How does a nanobody grip a surface where greasy side chains sit among charged ones? At this site on bacterial 6-carboxy-5,6,7,8-tetrahydropterin synthase, helices and loops present both, so a binder has to cover nonpolar patches without stranding polar groups away from water. Every structure and outcome here comes from computer modelling rather than measurement.

Target sequence: MANIYTDSMYEVTVQHTFSAAHAITLGGQAEPIHGHDWRVHVTLAGQSLDDDGLLCDFHAVEEALGAICQPFHNRSLNEITPFDRLNPTAELVARHIADRLALSKALSSDRLHIASVSVEEAPGCTATYRPERRP

Starting nanobody: QLQLVETGGGLVKPGGSLRLSCVVSGFISDNSALAWVRQAPGKELEWVSSIFPDGGYAYYEDSVKGRFTISTDNAKNTLYLQMSSLKPEDTAVYYCARISLSDSGKRRFHWGQGTQVTVSS

The two are predicted to dock like this:
Amino acid sequence: MANIYTDSMYEVTVQHTFSAAHAITLGGQAEPIHGHDWRVHVTLAGQSLDDDGLLCDFHAVEEALGAICQPFHNRSLNEITPFDRLNPTAELVARHIADRLALSKALSSDRLHIASVSVEEAPGCTATYRPERRP
Amino acid sequence: QLQLVETGGGLVKPGGSLRLSCVVSGFISDNSALAWVRQAPGKELEWVSSIFPDGGYAYYEDSVKGRFTISTDNAKNTLYLQMSSLKPEDTAVYYCARISLSDSGKRRFHWGQGTQVTVSS
């Protein structure tokens, strides 16, 4: 018997931007370093709200996201962990942000999970990472 | 095998200081955070502080901001919590925790045994 309350989801989205340069390697060839304004959208989801009717504390999520991205700001990604060893593609940047946010206090609640992280490195050029979710 | 061993707890008077240590042995991936979590008698677990060992973000619960400092010594695989201006409300068992993600993105918690901190006159 289906429980209609388990099919309902709330979502919230938090945005952050940072400026960083990167050089990616394609087929063993390093491309020239170049800079972007990176736009990040994090979408969080959950089925229940707290006593104040909130899915999460936006300010806590914004603070965590900003802190995760701050080491990259005005730097070359290729010099910053983990991209000193990983190719700093938009896809891997999105995964990194998702992984670090999932480990933060802002995401410590069982009521809340990351639905997606999208990273736009240039207008119209967006990579999205969706952490695996099981019903 | 991952192990976390806490030390440094004890009895201290209000206003006093303690430094908790947690030695983390075993494999630690880049995708992990270290945390101090406490449980007061009859209360639920409360995140006190957390940090990414490779740098960056440190989180503090509002009630401990300005009094507690989290840090790591990566050469010794050790997590610290420097506690000052201790209050009776800080009385709890303090657990060291490692929070990591599996290949499928599921969070995993590894806990130490806990160390008792008692703040009493």

Residues are numbered sequentially along each chain, without an antibody numbering scheme. Each variant makes one substitution in the template, the best binder so far, and is compared with it.

## G55→S

Is G55→S, in the binder's CDR2 loop, bad news for binding? Yes, the prediction is much worse.

Glycine has no steady target contact, and serine only grazes target R100. Meanwhile binder W47, Y57 and Y59 lose contacts, suggesting that glycine's backbone freedom helps position the binding surface.

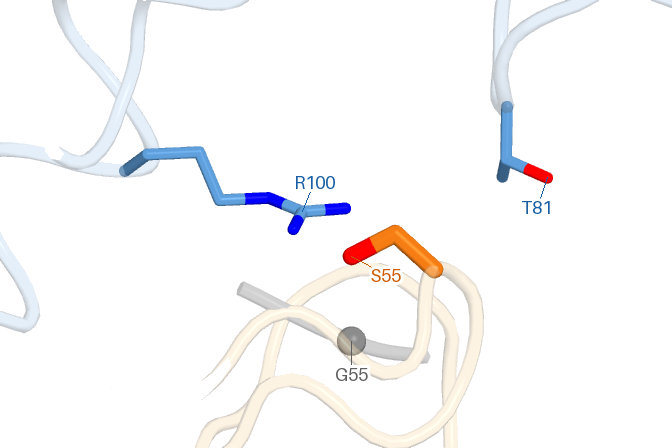
G55→S, with the old side chain in gray, the new one in orange, and target T81 and R100 in blue. In every panel, a dashed line is a polar contact in that particular model; the text follows the consensus of the predictions, so the two can differ.

## F52→V

Does binding rise after F52→V in CDR2? No, it is predicted to fall steeply.

Phenylalanine rests against target R100 and L103. With valine, the binder cannot be placed reliably, perhaps because the short side chain cannot span those residues.

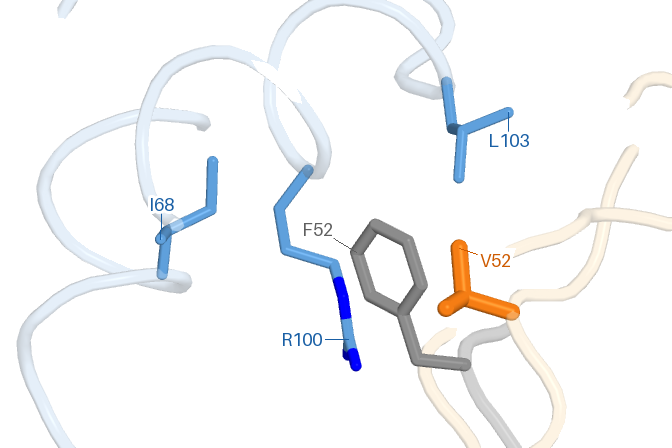
F52→V beside target I68, R100 and L103.

## L101→K

Does L101→K in CDR3 strengthen the binder's hold? No, modelled binding gets far weaker.

Leucine lies against target D99, A102 and L103, while lysine yields no trustworthy arrangement. Burying a charge against this largely nonpolar patch is probably costly, even with an aspartate nearby.

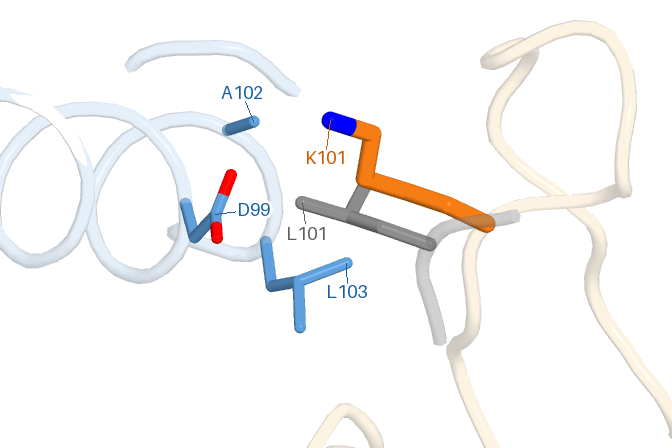
L101→K with target D99, A102 and L103.

## N31→P

Which way, if any, does N31→P in CDR1 move binding? In the prediction, it stays put.

Proline sits against target D99 and L103, which asparagine only brushes. But binder D30 loses its salt bridge to target R85, and binder Y57 leaves target A64, so gains and losses may cancel.

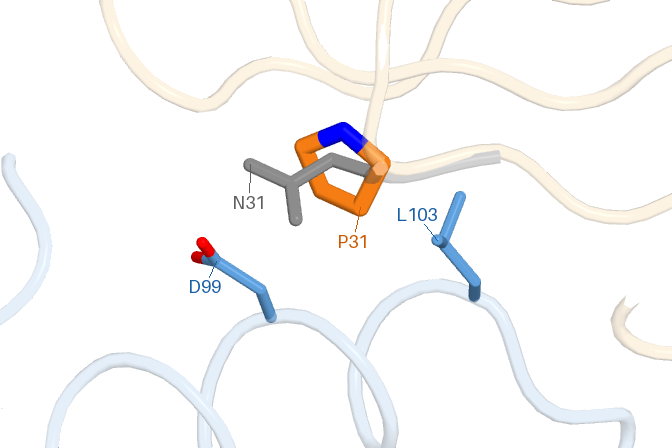
N31→P near target D99 and L103.

## F52→M

Would F52→M make a stronger or weaker binder? A much weaker one, as modelled.

Methionine still touches target R100 and L103, but the binder shifts, gaining contact with target E132 while its W47, Y57 and R107 lose contacts. A flexible chain may seat the binder less precisely than a rigid ring.

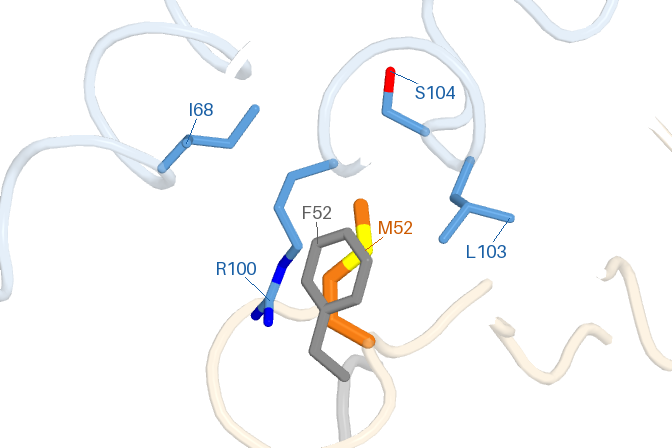
F52→M among target I68, R100, L103 and S104.

## Y59→E

Is Y59→E in CDR2 favourable or unfavourable? It is predicted to be favourable, and this variant becomes the template.

Tyrosine leans on target K105. Glutamate contacts target S104 as well and hydrogen-bonds to the K105 backbone, a natural role for a carboxylate. Binder W47 lets go of target S104, but binder R107 gains hydrogen bonds to the backbone of target A102 and L103. These backbone bonds plausibly explain the gain.

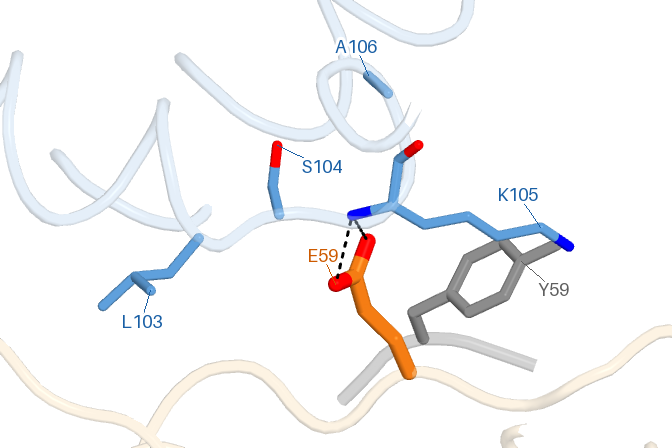
Y59→E alongside target L103, S104, K105 and A106.

## D30→S

Is D30→S in CDR1 bad news? No, the computed result is neither good nor bad.

Aspartate touches target P82 and forms a salt bridge with R85. Serine gives these up, and binder I99 leaves target L103, but a new hydrogen bond from serine's backbone to target R100 may compensate.

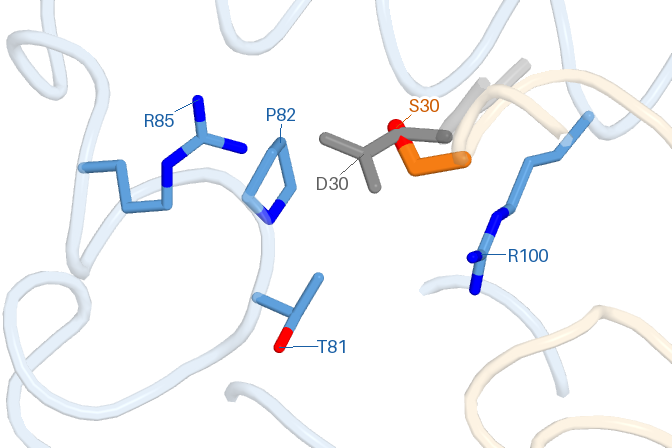
D30→S with target T81, P82, R85 and R100.

## D54→S

Does binding rise with D54→S in CDR2? No, predicted binding drops sharply.

Aspartate forms a salt bridge with target R100. Serine hydrogen-bonds to that arginine and touches target T81, while binder Y57 slips off target A64. Neutral hydrogen bonds apparently cannot replace the charge pair.

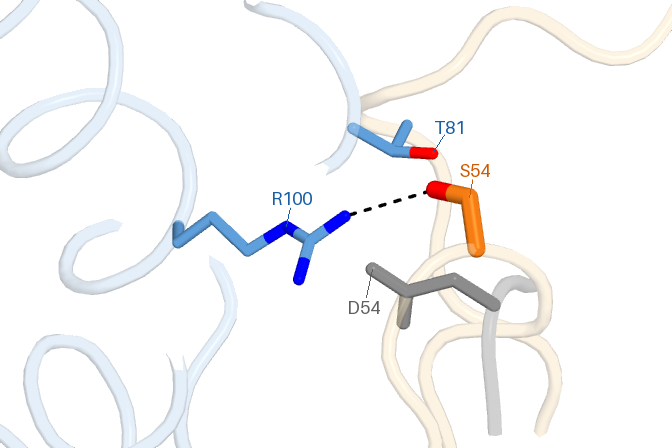
D54→S next to target T81 and R100.

## D103→E

Does D103→E in CDR3 tighten the grip? No, modelled binding stays roughly where it was.

Aspartate only skims target E132, and glutamate finds no lasting partner. Keeping the same charge at the interface's edge probably changes little.

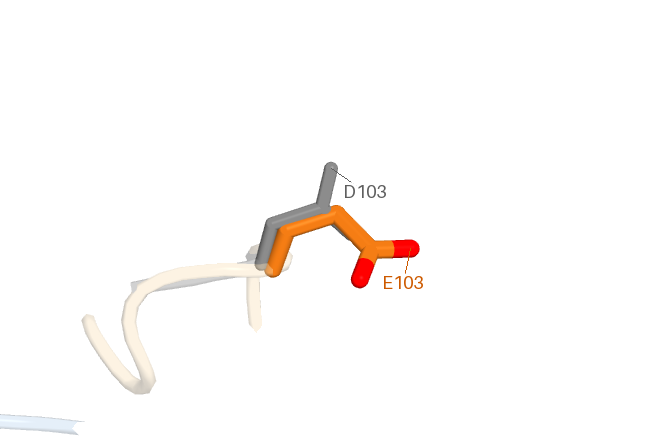
D103→E, with no target residue close enough to draw.

## R107→Q

In what direction does R107→Q in CDR3 move binding? It is predicted to hold level.

Glutamine keeps arginine's hydrogen bonds to the backbone of target A102 and S104, and its contact with S108. The links to target L103 go, as does binder N31's contact with target D99. Donating hydrogen bonds may matter more here than positive charge.

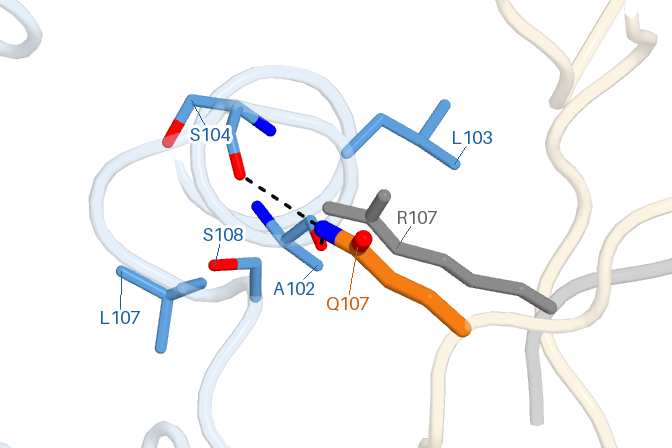
R107→Q beside target A102, L103, S104 and S108.

## D30→Y

Is the binder stronger or weaker with D30→Y? Neither; the prediction is comparable to the template's.

Tyrosine keeps the contact with target P82 and trades the R85 salt bridge for a hydrogen bond from its own backbone to target R100. There seems to be room for a ring, but little reward.

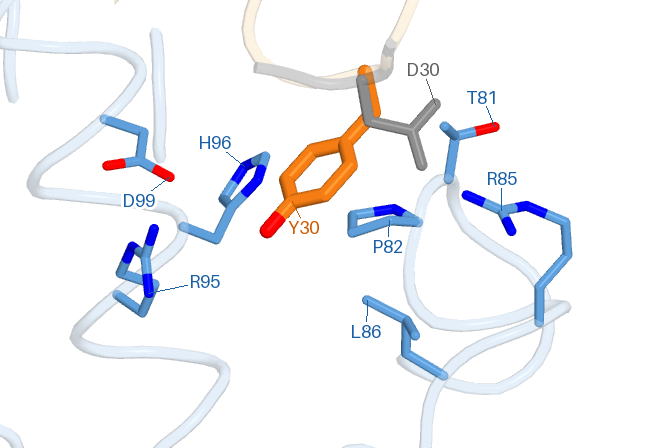
D30→Y near target T81, P82, R85 and H96.

## Y57→M

Is Y57→M in CDR2 favourable or unfavourable? Favourable in the model, so it joins E59 in the template.

Tyrosine lies on target A64 and A67, whereas methionine reaches I68 and S104. Its flexible, nonpolar chain may fit better between the target's helix and loop. That appears to outweigh two losses at target L103: a contact from binder I99 and a hydrogen bond from binder R107.

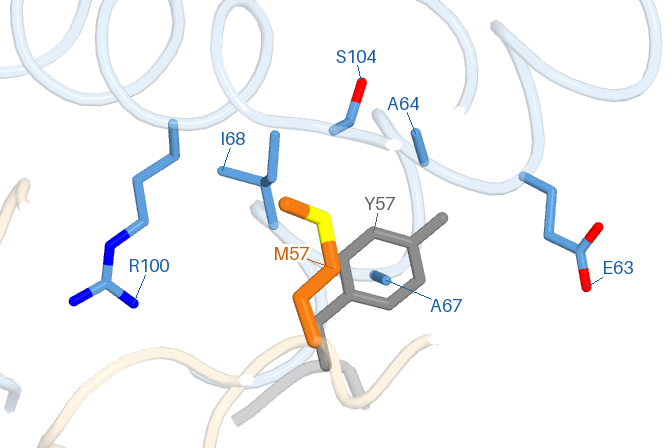
Y57→M among target A64, A67, I68 and S104.

## F52→Y

Is F52→Y bad news for binding? Yes, predicted binding is far worse.

Tyrosine stays on target R100 and hydrogen-bonds to its backbone, and binder E59 gains a hydrogen bond to target S104. Yet the ring loses target L103. Satisfying the added hydroxyl may pull it from a more valuable nonpolar contact.

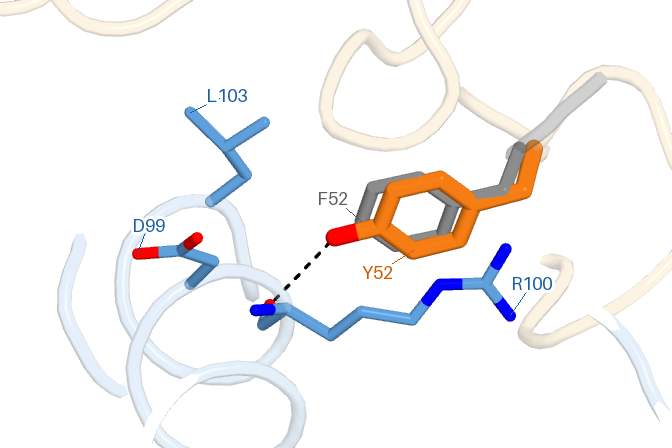
F52→Y with target D99, R100 and L103.

## K106→R

Does binding rise after K106→R in CDR3? No, the prediction stays flat.

Lysine has no stable partner, while arginine reaches target R134 and P135. These residues end the chain and may be too mobile to offer much purchase.

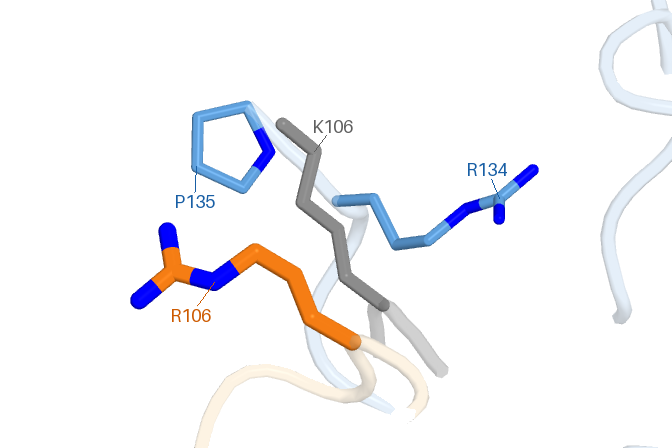
K106→R beside target R134 and P135.

## E59→Y

Does restoring tyrosine with E59→Y strengthen the hold? No, computed binding gets much weaker.

Tyrosine touches target K105 but lacks glutamate's hydrogen bond to its backbone and contact with S104. Binder Y60 loses its own hydrogen bond to target K105, and binder D30 and M57 each shed a contact. New contacts from binder W47 and a salt bridge between binder K65 and target E63 apparently cannot compensate.

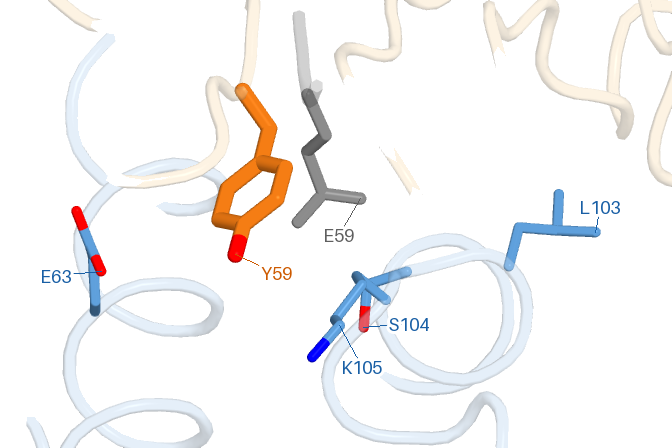
E59→Y with target E63, L103, S104 and K105.

## D30→Y alongside M57

Which way does D30→Y move binding now that the template carries M57? Neither way, the model predicts.

Tyrosine retains aspartate's contact with target P82 and the hydrogen bond its backbone now makes to target R100. It loses target T81 and the R85 salt bridge, which again looks dispensable.

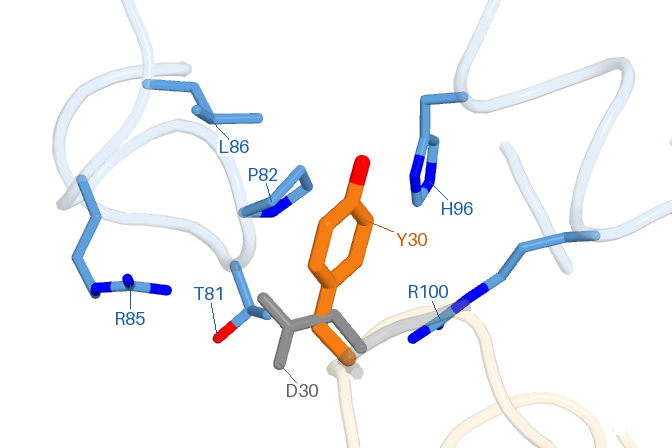
D30→Y near target T81, P82, R85 and R100.

## D30→T

Would D30→T give a stronger or weaker binder? Neither; expected binding is much as before.

Threonine loses target P82 and R85, but keeps the T81 contact and the hydrogen bond to R100. That bond uses the binder's backbone, which may explain why such different side chains serve.

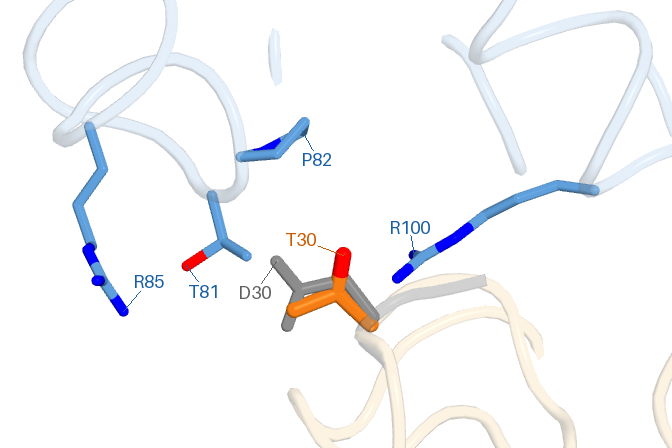
D30→T beside target T81, P82, R85 and R100.

## What this target wants

The best design carries Y57→M/Y59→E. Its interface is modelled with confidence, and it is predicted to bind far better than the starting nanobody.

Final sequence: QLQLVETGGGLVKPGGSLRLSCVVSGFISDNSALAWVRQAPGKELEWVSSIFPDGGMAEYEDSVKGRFTISTDNAKNTLYLQMSSLKPEDTAVYYCARISLSDSGKRRFHWGQGTQVTVSS

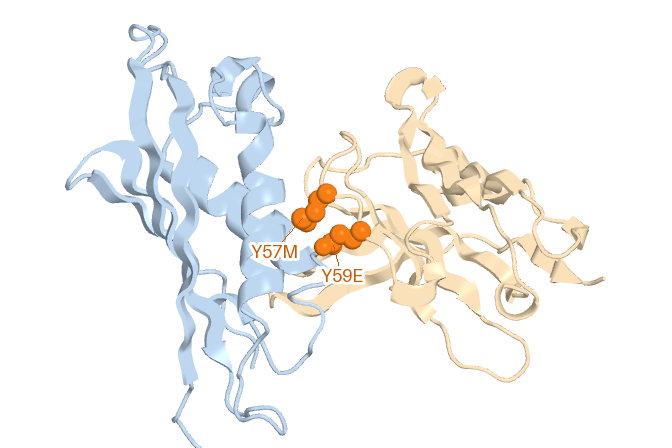
The final complex, with the target in pale blue, the binder in pale orange and the Y57→M/Y59→E side chains as orange spheres.

The predictions favor a nonpolar core around target L103, supplied by binder F52 and L101, with the negative charge of binder D54 pairing with target R100. They also favor glycine at binder position 55, a flexible methionine at 57 reaching target I68 and S104, and a glutamate at 59 bonding to the backbone of target K105.

On the binder, the changes to avoid are valine, methionine or tyrosine at 52, serine at 54 or 55, tyrosine at 59 and lysine at 101. Position 107 accepts either hydrogen-bond donor tried, while 30, 31, 103 and 106 tolerate their substitutions without predicted gain. Extra contacts alone are a poor guide: the predictions favor adding them while keeping the nonpolar core and the salt bridge to target R100 intact.